The binder covers a helical surface of a YlbF family regulator from Erysipelotrichia, where aliphatic and aromatic side chains lie among acidic and basic ones. All structures and effects described here come from computer prediction, and none is confirmed by experiment.

The target sequence, possibly a single domain, is MDKSVYVLAMELKQFLKEDCRLQLLDKLEIAMNQNAEVMALAYQKDIAVMEYSTTLNHFPNDAEVTVKARQQLFQKKKALDEHPLVRQYLSAYSEVRDLYFTISKILFGDLSFKMKEHP

The starting binder, a nanobody, is QVQLVESGGGVVQPGRSLRLSCAASGSISVIDEMGWYRQAPGKQRELVASIIVLENKLNYADSVKGRFTISRDNSKNTMYLQMNSLKPEDTAVYYCYAETFGTFGFPRPGDNLYWGQGTQVTVSS

Predicted structure:
């Protein structure tokens, strides 16, 4: 009995809600959002990303303004990433990356199969 | 947002070389990390090599150290994997990935992580 793409997507959503790696990631994200020091560091990193993105749109990669913006982003990202709570989040995030690759293959495979059956 | 296109796979004899390419295009998101995973039939996916862009820091799986070299062309948003001294154990589908910076908050896998479709590398005598 064939399942619709919608039904398969809902079953995947339920599976993800129960996955302990995703539950840990969600718990750590909540903890970070409640930590004023982390949120201040994240804000400073977000500003640096926006400034660096702006230089990439207007200047070559080796322009002095671009190099300076990249150096600022590096420093702000380092300060954020070295916070103990953020390190825990990033470790958990790295474990989930492989899971999301698997999810992409399942979804694309199922969609391709369904489309061939219903041309 | 970001689209990734791999090329350069093929069938080669043991001891030979291949060079994979991964071209990134699409939105103007800032790329934080790029790299390669591979998956052989019936095996778990494994990270092969990666570049942390801001640091130009290169990472390699132990199984490929000294044989594979990852590099990036800054002007073209293109990443390469030079695979030398290929072994039958290197046979797999190779996938490139890219991770962009989150623009407010923290990276989430569904929001900032992009994958290519894969390119087959087969090493057989």
């Amino acid at each position: 009995m064939d399942k619709s793409v919608y039904v398969l997507a809902m079953e995947l959503k339920q599976f993800l809600k129960e996955d302990c790696r995703l539950q840990l990631l969600d718990k750590l994200e909540i903890a970070m959002n409640q930590n004023a020091e982390v949120m201040a560091l994240a804000y400073q990193k977000d500003i640096a990303v926006m400034e660096y993105s702006t230089t990439l749109n207007h200047f070559p990669n080796d322009a002095e303004v671009t190099v300076k913006a990249r150096q600022q982003l590096f420093q702000k990202k380092k300060a954020l990433d070295e916070h103990p709570l953020v390190r825990q989040y990033l470790s958990a995030y790295s474990e989930v990356r492989d899971l999301y690759f698997t999810i992409s293959k399942i979804l694309f495979g199922d969609l391709s199969f369904k489309m061939k059956e219903h041309p | 947002q970001v689209q990734l296109v791999e090329s350069g796979g093929g069938v080669v004899q043991p001891g030979r070389s291949l060079r994979l390419s991964c071209a990134a295009s699409g939105s103007i998101s800032v790329i934080d990390e790029m790299g390669w995973y591979r998956q052989a039939p019936g095996k778990q996916r494994e990270l092969v090599a990666s570049i942390i862009v801001l640091e130009n820091k290169l990472n390699y799986a132990d199984s490929v150290k000294g044989r594979f070299t990852i590099s990036r062309d800054n002007s073209k948003n293109t990443m390469y994997l030079q695979m030398n001294s290929l072994k039958p154990e290197d046979t797999a589908v190779y996938y490139c990935y890219a991770e962009t910076f989150g623009t407010f908050g923290f990276p989430r896998p569904g929001d900032n992580l992009y994958w290519g479709q894969g390119t087959q590398v087969t090493v057989s005598s």

Numbering is sequential along each chain, with no antibody scheme. Edited residues are always the binder's, and the residues they touch are the target's. The starting design is the first running best.

The first variant makes F101W, F104W and P107E in CDR3. Phe101 packs against Val49, Leu73 and Lys77, Phe104 against Asp46, and Pro107 against Leu90 and Tyr93, with a backbone hydrogen bond to Tyr89. Its predicted binding underperforms the running best. The pose shifts: Trp101 adds Lys45 and Trp104 moves to the patch around Met32, while Glu107 only grazes the tyrosines. The larger rings may be displacing the loop.

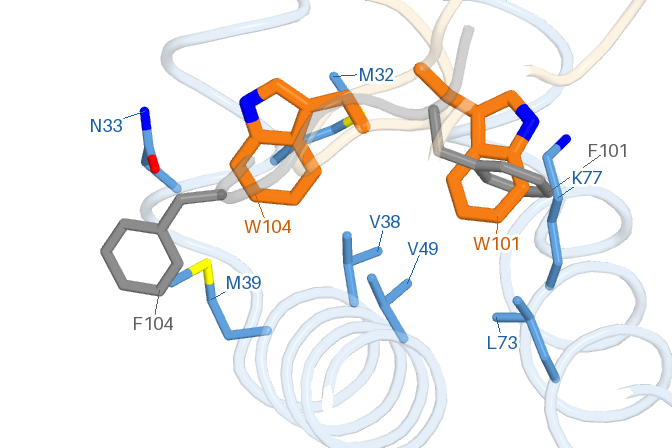
F101W and F104W near target Met32, Met39, Val49 and Leu73, with old side chains gray, new ones orange and target residues blue. Only one of the repeated predictions is pictured each time, with dashes for its possible hydrogen bonds; the text counts only contacts that most of the models share.

Y97F, T103L and F106A also lie in CDR3. Tyr97 grazes Arg97, Thr103 grazes Asp46, and Phe106 rests on Met32, Val38, Ala42, Leu80 and Tyr89. Where these edits are made, predicted affinity climbs, and this becomes the running best. Phe97 packs on Arg97, which gains a hydrogen bond from binder Tyr37. Leu103 packs on Asp46 and Val49, and Ala106 keeps only Met32. Closer packing at 97 and 103 may outweigh the lost ring, though no edit is isolated.

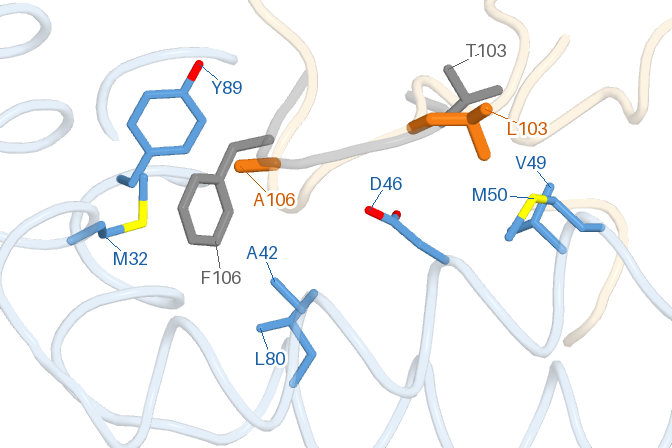
F106A and T103L near target Met32, Ala42, Asp46 and Val49.

V30R and D32Y change CDR1, where Val30 lies against Tyr52 and Ser53 and Asp32 forms a salt bridge with Lys77. So edited, the binder is expected to bind much less strongly. In a shifted pose, Arg30 pairs with Asp46 but approaches the like charge of Lys45, and Tyr32 merely packs on Lys77. Both repulsion and the lost Lys77 bridge could contribute.

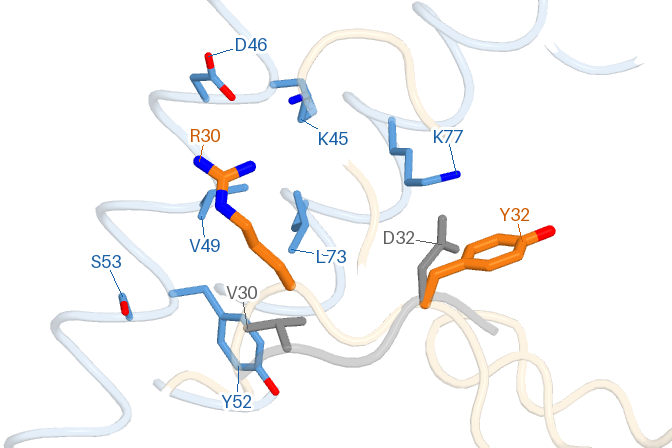
V30R and D32Y near target Lys45, Asp46, Tyr52 and Lys77.

E33R in CDR1 joins G102A and G105D in CDR3. Glu33 pairs with Arg97, and the glycines make backbone hydrogen bonds to Lys45 and Asp46, respectively. With these edits in place, modelled engagement is far worse than for the running best. No reliable pose emerges. Plausibly, Arg33 repels Arg97, Asp105 repels Asp46, or the loop needs glycine's backbone freedom.

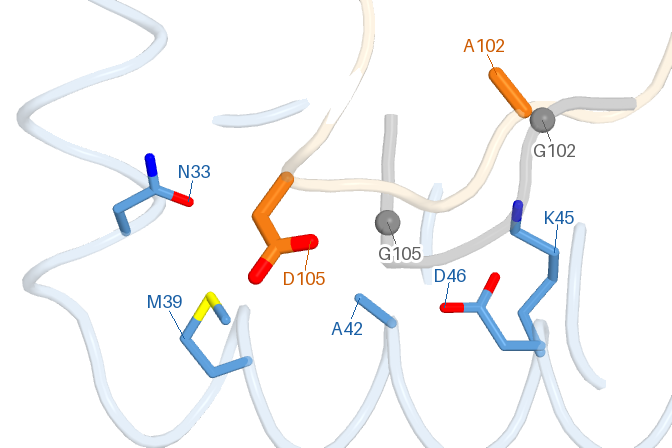
G102A and G105D near target Ala42, Lys45 and Asp46.

L54E alters a CDR2 leucine lying on Arg70, Leu73 and Phe74, and P107L a proline now just brushing Tyr89. The predicted effect on binding is unfavorable. Glu54 gains a salt bridge to Arg70 but loses Leu73, and Leu107 finds no lasting partner. A charge pair seems a poor trade for nonpolar packing here.

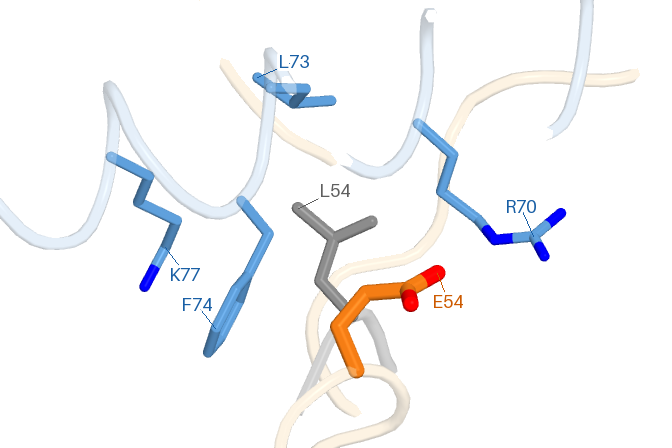
L54E near target Arg70, Leu73 and Phe74.

L54N replaces the same leucine, alongside R108F and L113F in CDR3. Arg108 lightly touches Glu29 and Tyr89, and Leu113 packs on Arg97. The computed outcome is a large loss of binding. No dependable pose remains to inspect, although a second polar residue at 54 fits a preference for hydrophobic side chains there.

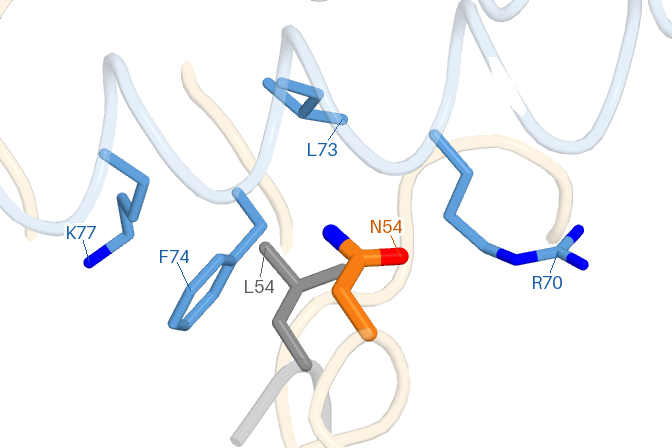
L54N near target Arg70, Leu73 and Phe74.

D32E, F97V and L103P alter the salt bridge to Lys77, the ring on Arg97 and the leucine on Asp46 and Val49. This variant's predicted binding falls far short of the running best. Glu32 keeps the bridge, but Val97 loses steady contact, Pro103 hardly reaches Asp46, and binder Tyr37 releases target Arg97 and Asp98. Valine is probably too short to replace the ring, and proline may also constrain the loop.

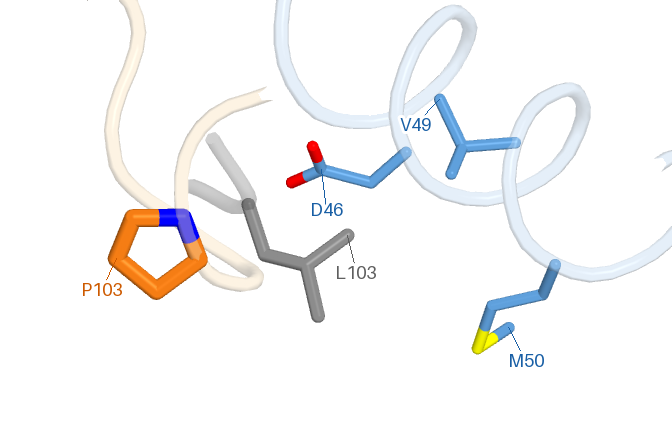
L103P near target Asp46, Val49 and Met50.

V30I, F97Y and L113I are conservative edits, with Val30 on Tyr52 and Ser53, and both Phe97 and Leu113 on Arg97. Where they are made, modelled affinity drops sharply. Ile30 trades Tyr52 for Val49, Tyr97 only skims Arg97, and Ile113 moves to target Phe101. Binder Tyr37 again loses its hydrogen bond, suggesting that the cluster around target Arg97 is sensitive to small changes in shape.

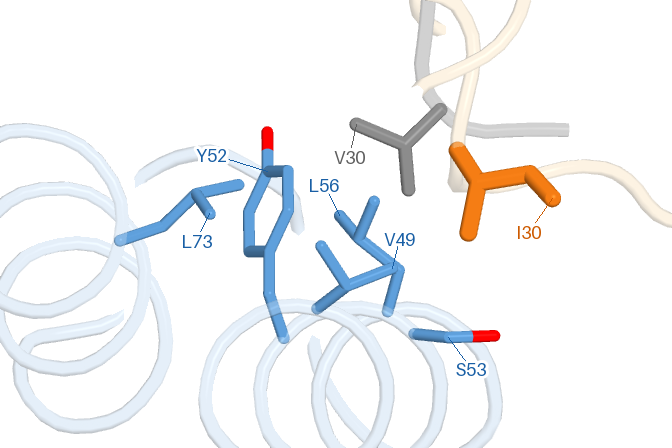
V30I near target Val49, Tyr52 and Ser53.

L54I and E55L sit together in CDR2. Leu54 covers Arg70, Leu73 and Phe74, while Glu55 touches Phe74 and pairs with Lys77. So edited, the binder is predicted to bind more strongly, and it becomes the running best. Ile54 keeps the old contacts and adds Lys77, and Leu55 lies on Phe74, Lys77 and Lys78. Lysine's long hydrocarbon stem offers a packing surface, which may repay the lost salt bridge.

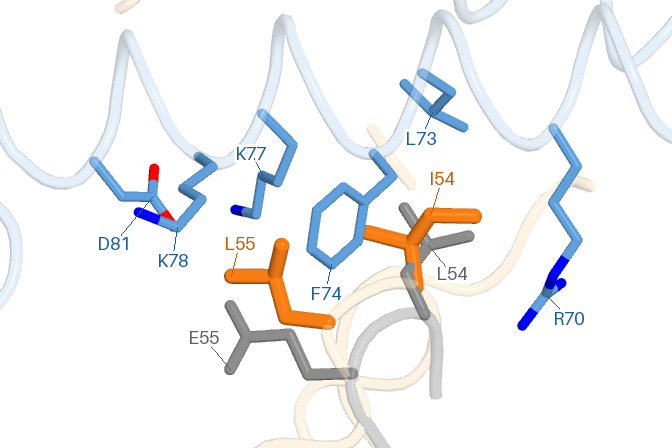
L54I and E55L near target Leu73, Phe74, Lys77 and Lys78.

E33L, F97Q and L103Y replace Glu33 and Phe97, both partners of Arg97, and Leu103, here resting on Met50. With these in place, the target is predicted to be engaged far worse than by the running best. The binder takes a different pose, with Tyr103 hydrogen bonding to Lys77 and Asp81. Leu33 packs on Arg97 and Gln97 hydrogen bonds to it, apparently weak substitutes for an acid and a ring.

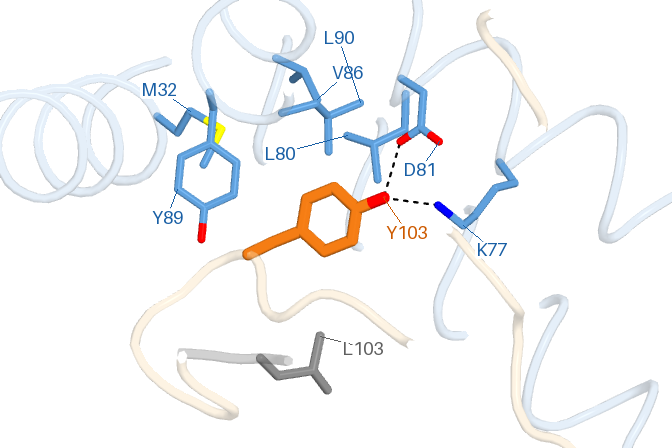
L103Y near target Lys77, Asp81 and Tyr89, with the old binder laid onto the new pose.

I52L in CDR2 and P107S in CDR3 change residues that only brush Lys77 and Tyr89, respectively. The predicted effect on binding is favorable, making this the running best. Leu52 has no stable contact and Ser107 grazes Glu29. Elsewhere, binder Pro109 regains target Leu25 and binder Ile54 loses target Lys77. These contacts do not explain the gain.

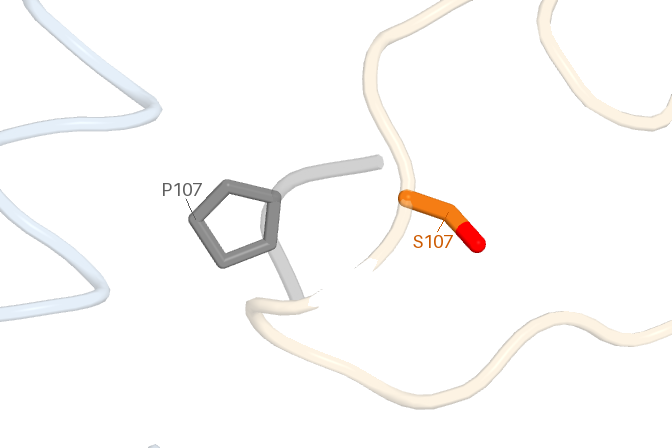
P107S, with the old binder laid onto the new pose and no target residue close enough to draw.

V30P, L103R and R108T replace Val30 on Val49, Tyr52 and Ser53, Leu103 on Asp46, and Arg108, now paired with Glu29. The computed outcome is no real change in binding, so the running best stays. Pro30 holds Tyr52 and Ser53, Arg103 grazes Asp46, and Thr108 has no steady partner. Unless the effects cancel, both the Glu29 bridge and close packing at 103 seem dispensable.

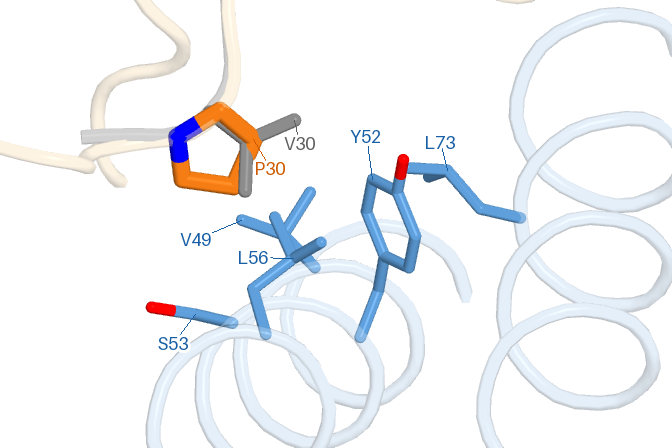
V30P near target Val49, Tyr52 and Ser53.

L103G and L113D remove the CDR3 leucines on Asp46 and Arg97. This variant's predicted binding greatly underperforms the running best. It yields no trustworthy pose, although aspartate could in principle pair with Arg97. Lost packing at 113 or a looser loop at 103 might be responsible.

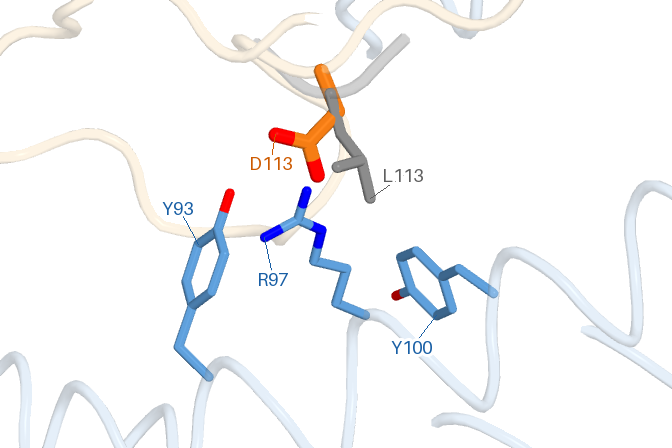
L113D near target Tyr93, Arg97 and Tyr100.

F101W and L113F enlarge Phe101, set among Lys45, Val49, Leu73 and Lys77, and Leu113, on Arg97. Where both are made, predicted affinity falls steeply. The binder cannot be placed with confidence. Each edit has appeared in an earlier losing variant, and crowding at either site is plausible.

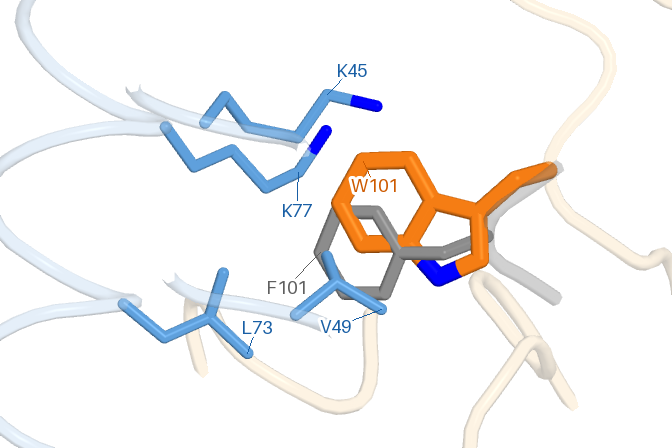
F101W near target Lys45, Val49, Leu73 and Lys77.

V30T, L103I and G110A change Val30 on Val49, Tyr52 and Ser53, Leu103 on Asp46, and a CDR3 glycine skirting Tyr93 and Tyr100. So edited, the binder is expected to bind less strongly. Ala110 packs on Tyr100, but Thr30 and Ile103 keep only glancing contacts, and binder Pro109 leaves target Leu25. Threonine resembles valine in shape, so its polarity may be the liability at 30.

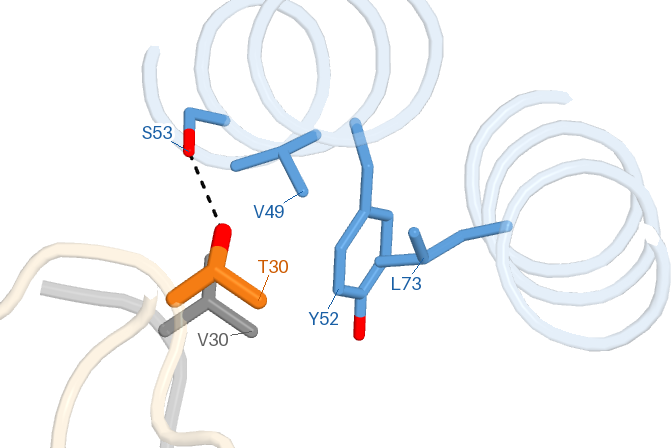
V30T near target Val49, Tyr52 and Ser53.

F104L comes with L113F. Phe104 now covers Met32, Met39 and Ala42, with a backbone hydrogen bond to Asp46, and Leu113 lies on Arg97. With these edits in place, modelled engagement is worse than for the running best. The pose shifts, and Leu104 gives up Met39 and the hydrogen bond for Leu80 and Tyr89. Phe113 keeps Arg97 and adds target Phe101. The extra contacts may come at the cost of a well-seated loop.

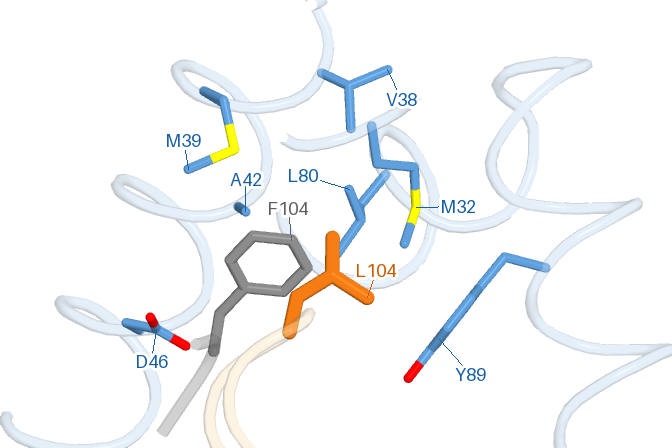
F104L near target Met32, Met39, Ala42 and Asp46.

I54L and F101D change Ile54, on Arg70, Leu73 and Phe74, and Phe101, on Lys45, Val49, Leu73 and Lys77. The predicted effect on binding is strongly unfavorable. Asp101 pairs with Lys45 but loses Leu73 and Lys77, and Leu54 keeps only Leu73. Since earlier running bests carry Leu54, replacing the ring with a charge is the likelier cause.

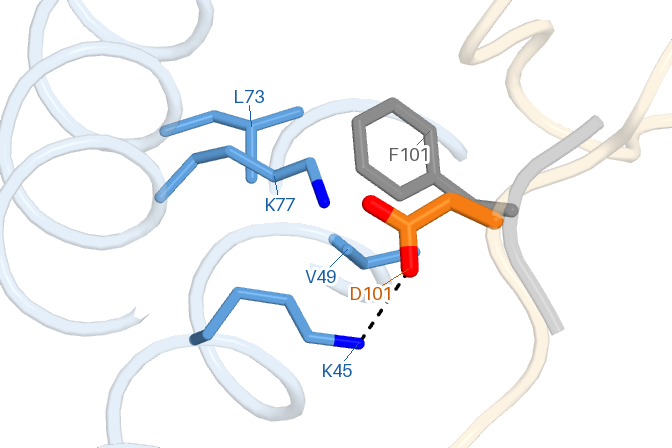
F101D near target Lys45, Val49, Leu73 and Lys77.

The best design overall carries I52L, L54I, E55L, Y97F, T103L, F106A and P107S. Its modelled interface is confident, and its predicted binding is far better than the start's.

Its sequence is QVQLVESGGGVVQPGRSLRLSCAASGSISVIDEMGWYRQAPGKQRELVASILVILNKLNYADSVKGRFTISRDNSKNTMYLQMNSLKPEDTAVYYCFAETFGLFGASRPGDNLYWGQGTQVTVSS

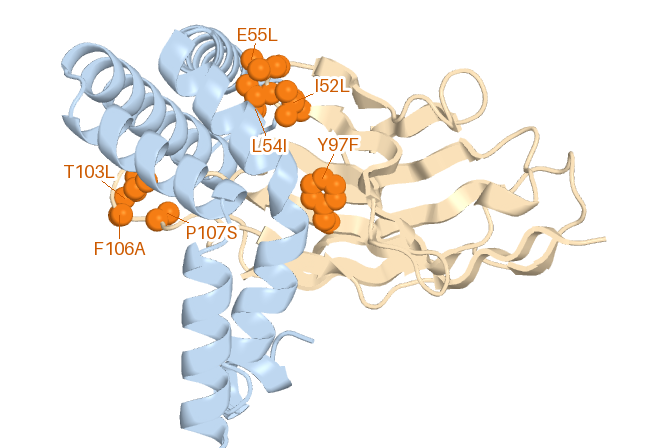
The final complex, with the target pale blue, the binder pale orange and side chains that differ from the start as orange spheres.

The predictions favor hydrophobic packing backed by selected charge pairs, although edits always came in groups and single-position preferences remain inferences. Target Arg97 appears best served by binder Phe97 and Leu113, the acid Glu33 and a hydrogen bond from Tyr37, with Glu99 adding an unedited salt bridge. Phenylalanine is favored at binder 101, against target Val49 and Leu73, and at 104, against target Met32, Met39 and Ala42. The surface around target Phe74 suits aliphatic residues at binder 54 and 55, with Asp32 pairing with target Lys77 nearby. Binder 30 suits a compact nonpolar residue, valine or proline, while 103 and 108 allow some latitude and 106 needs no ring.

The predictions argue against polar residues at binder 54, tryptophan at 101 or 104, reversing the charge at 33, and replacing Phe97 or Leu113. The glycines at 102 and 105 are safest kept. On this surface, a new salt bridge bought by giving up hydrophobic packing consistently accompanies weaker predicted binding.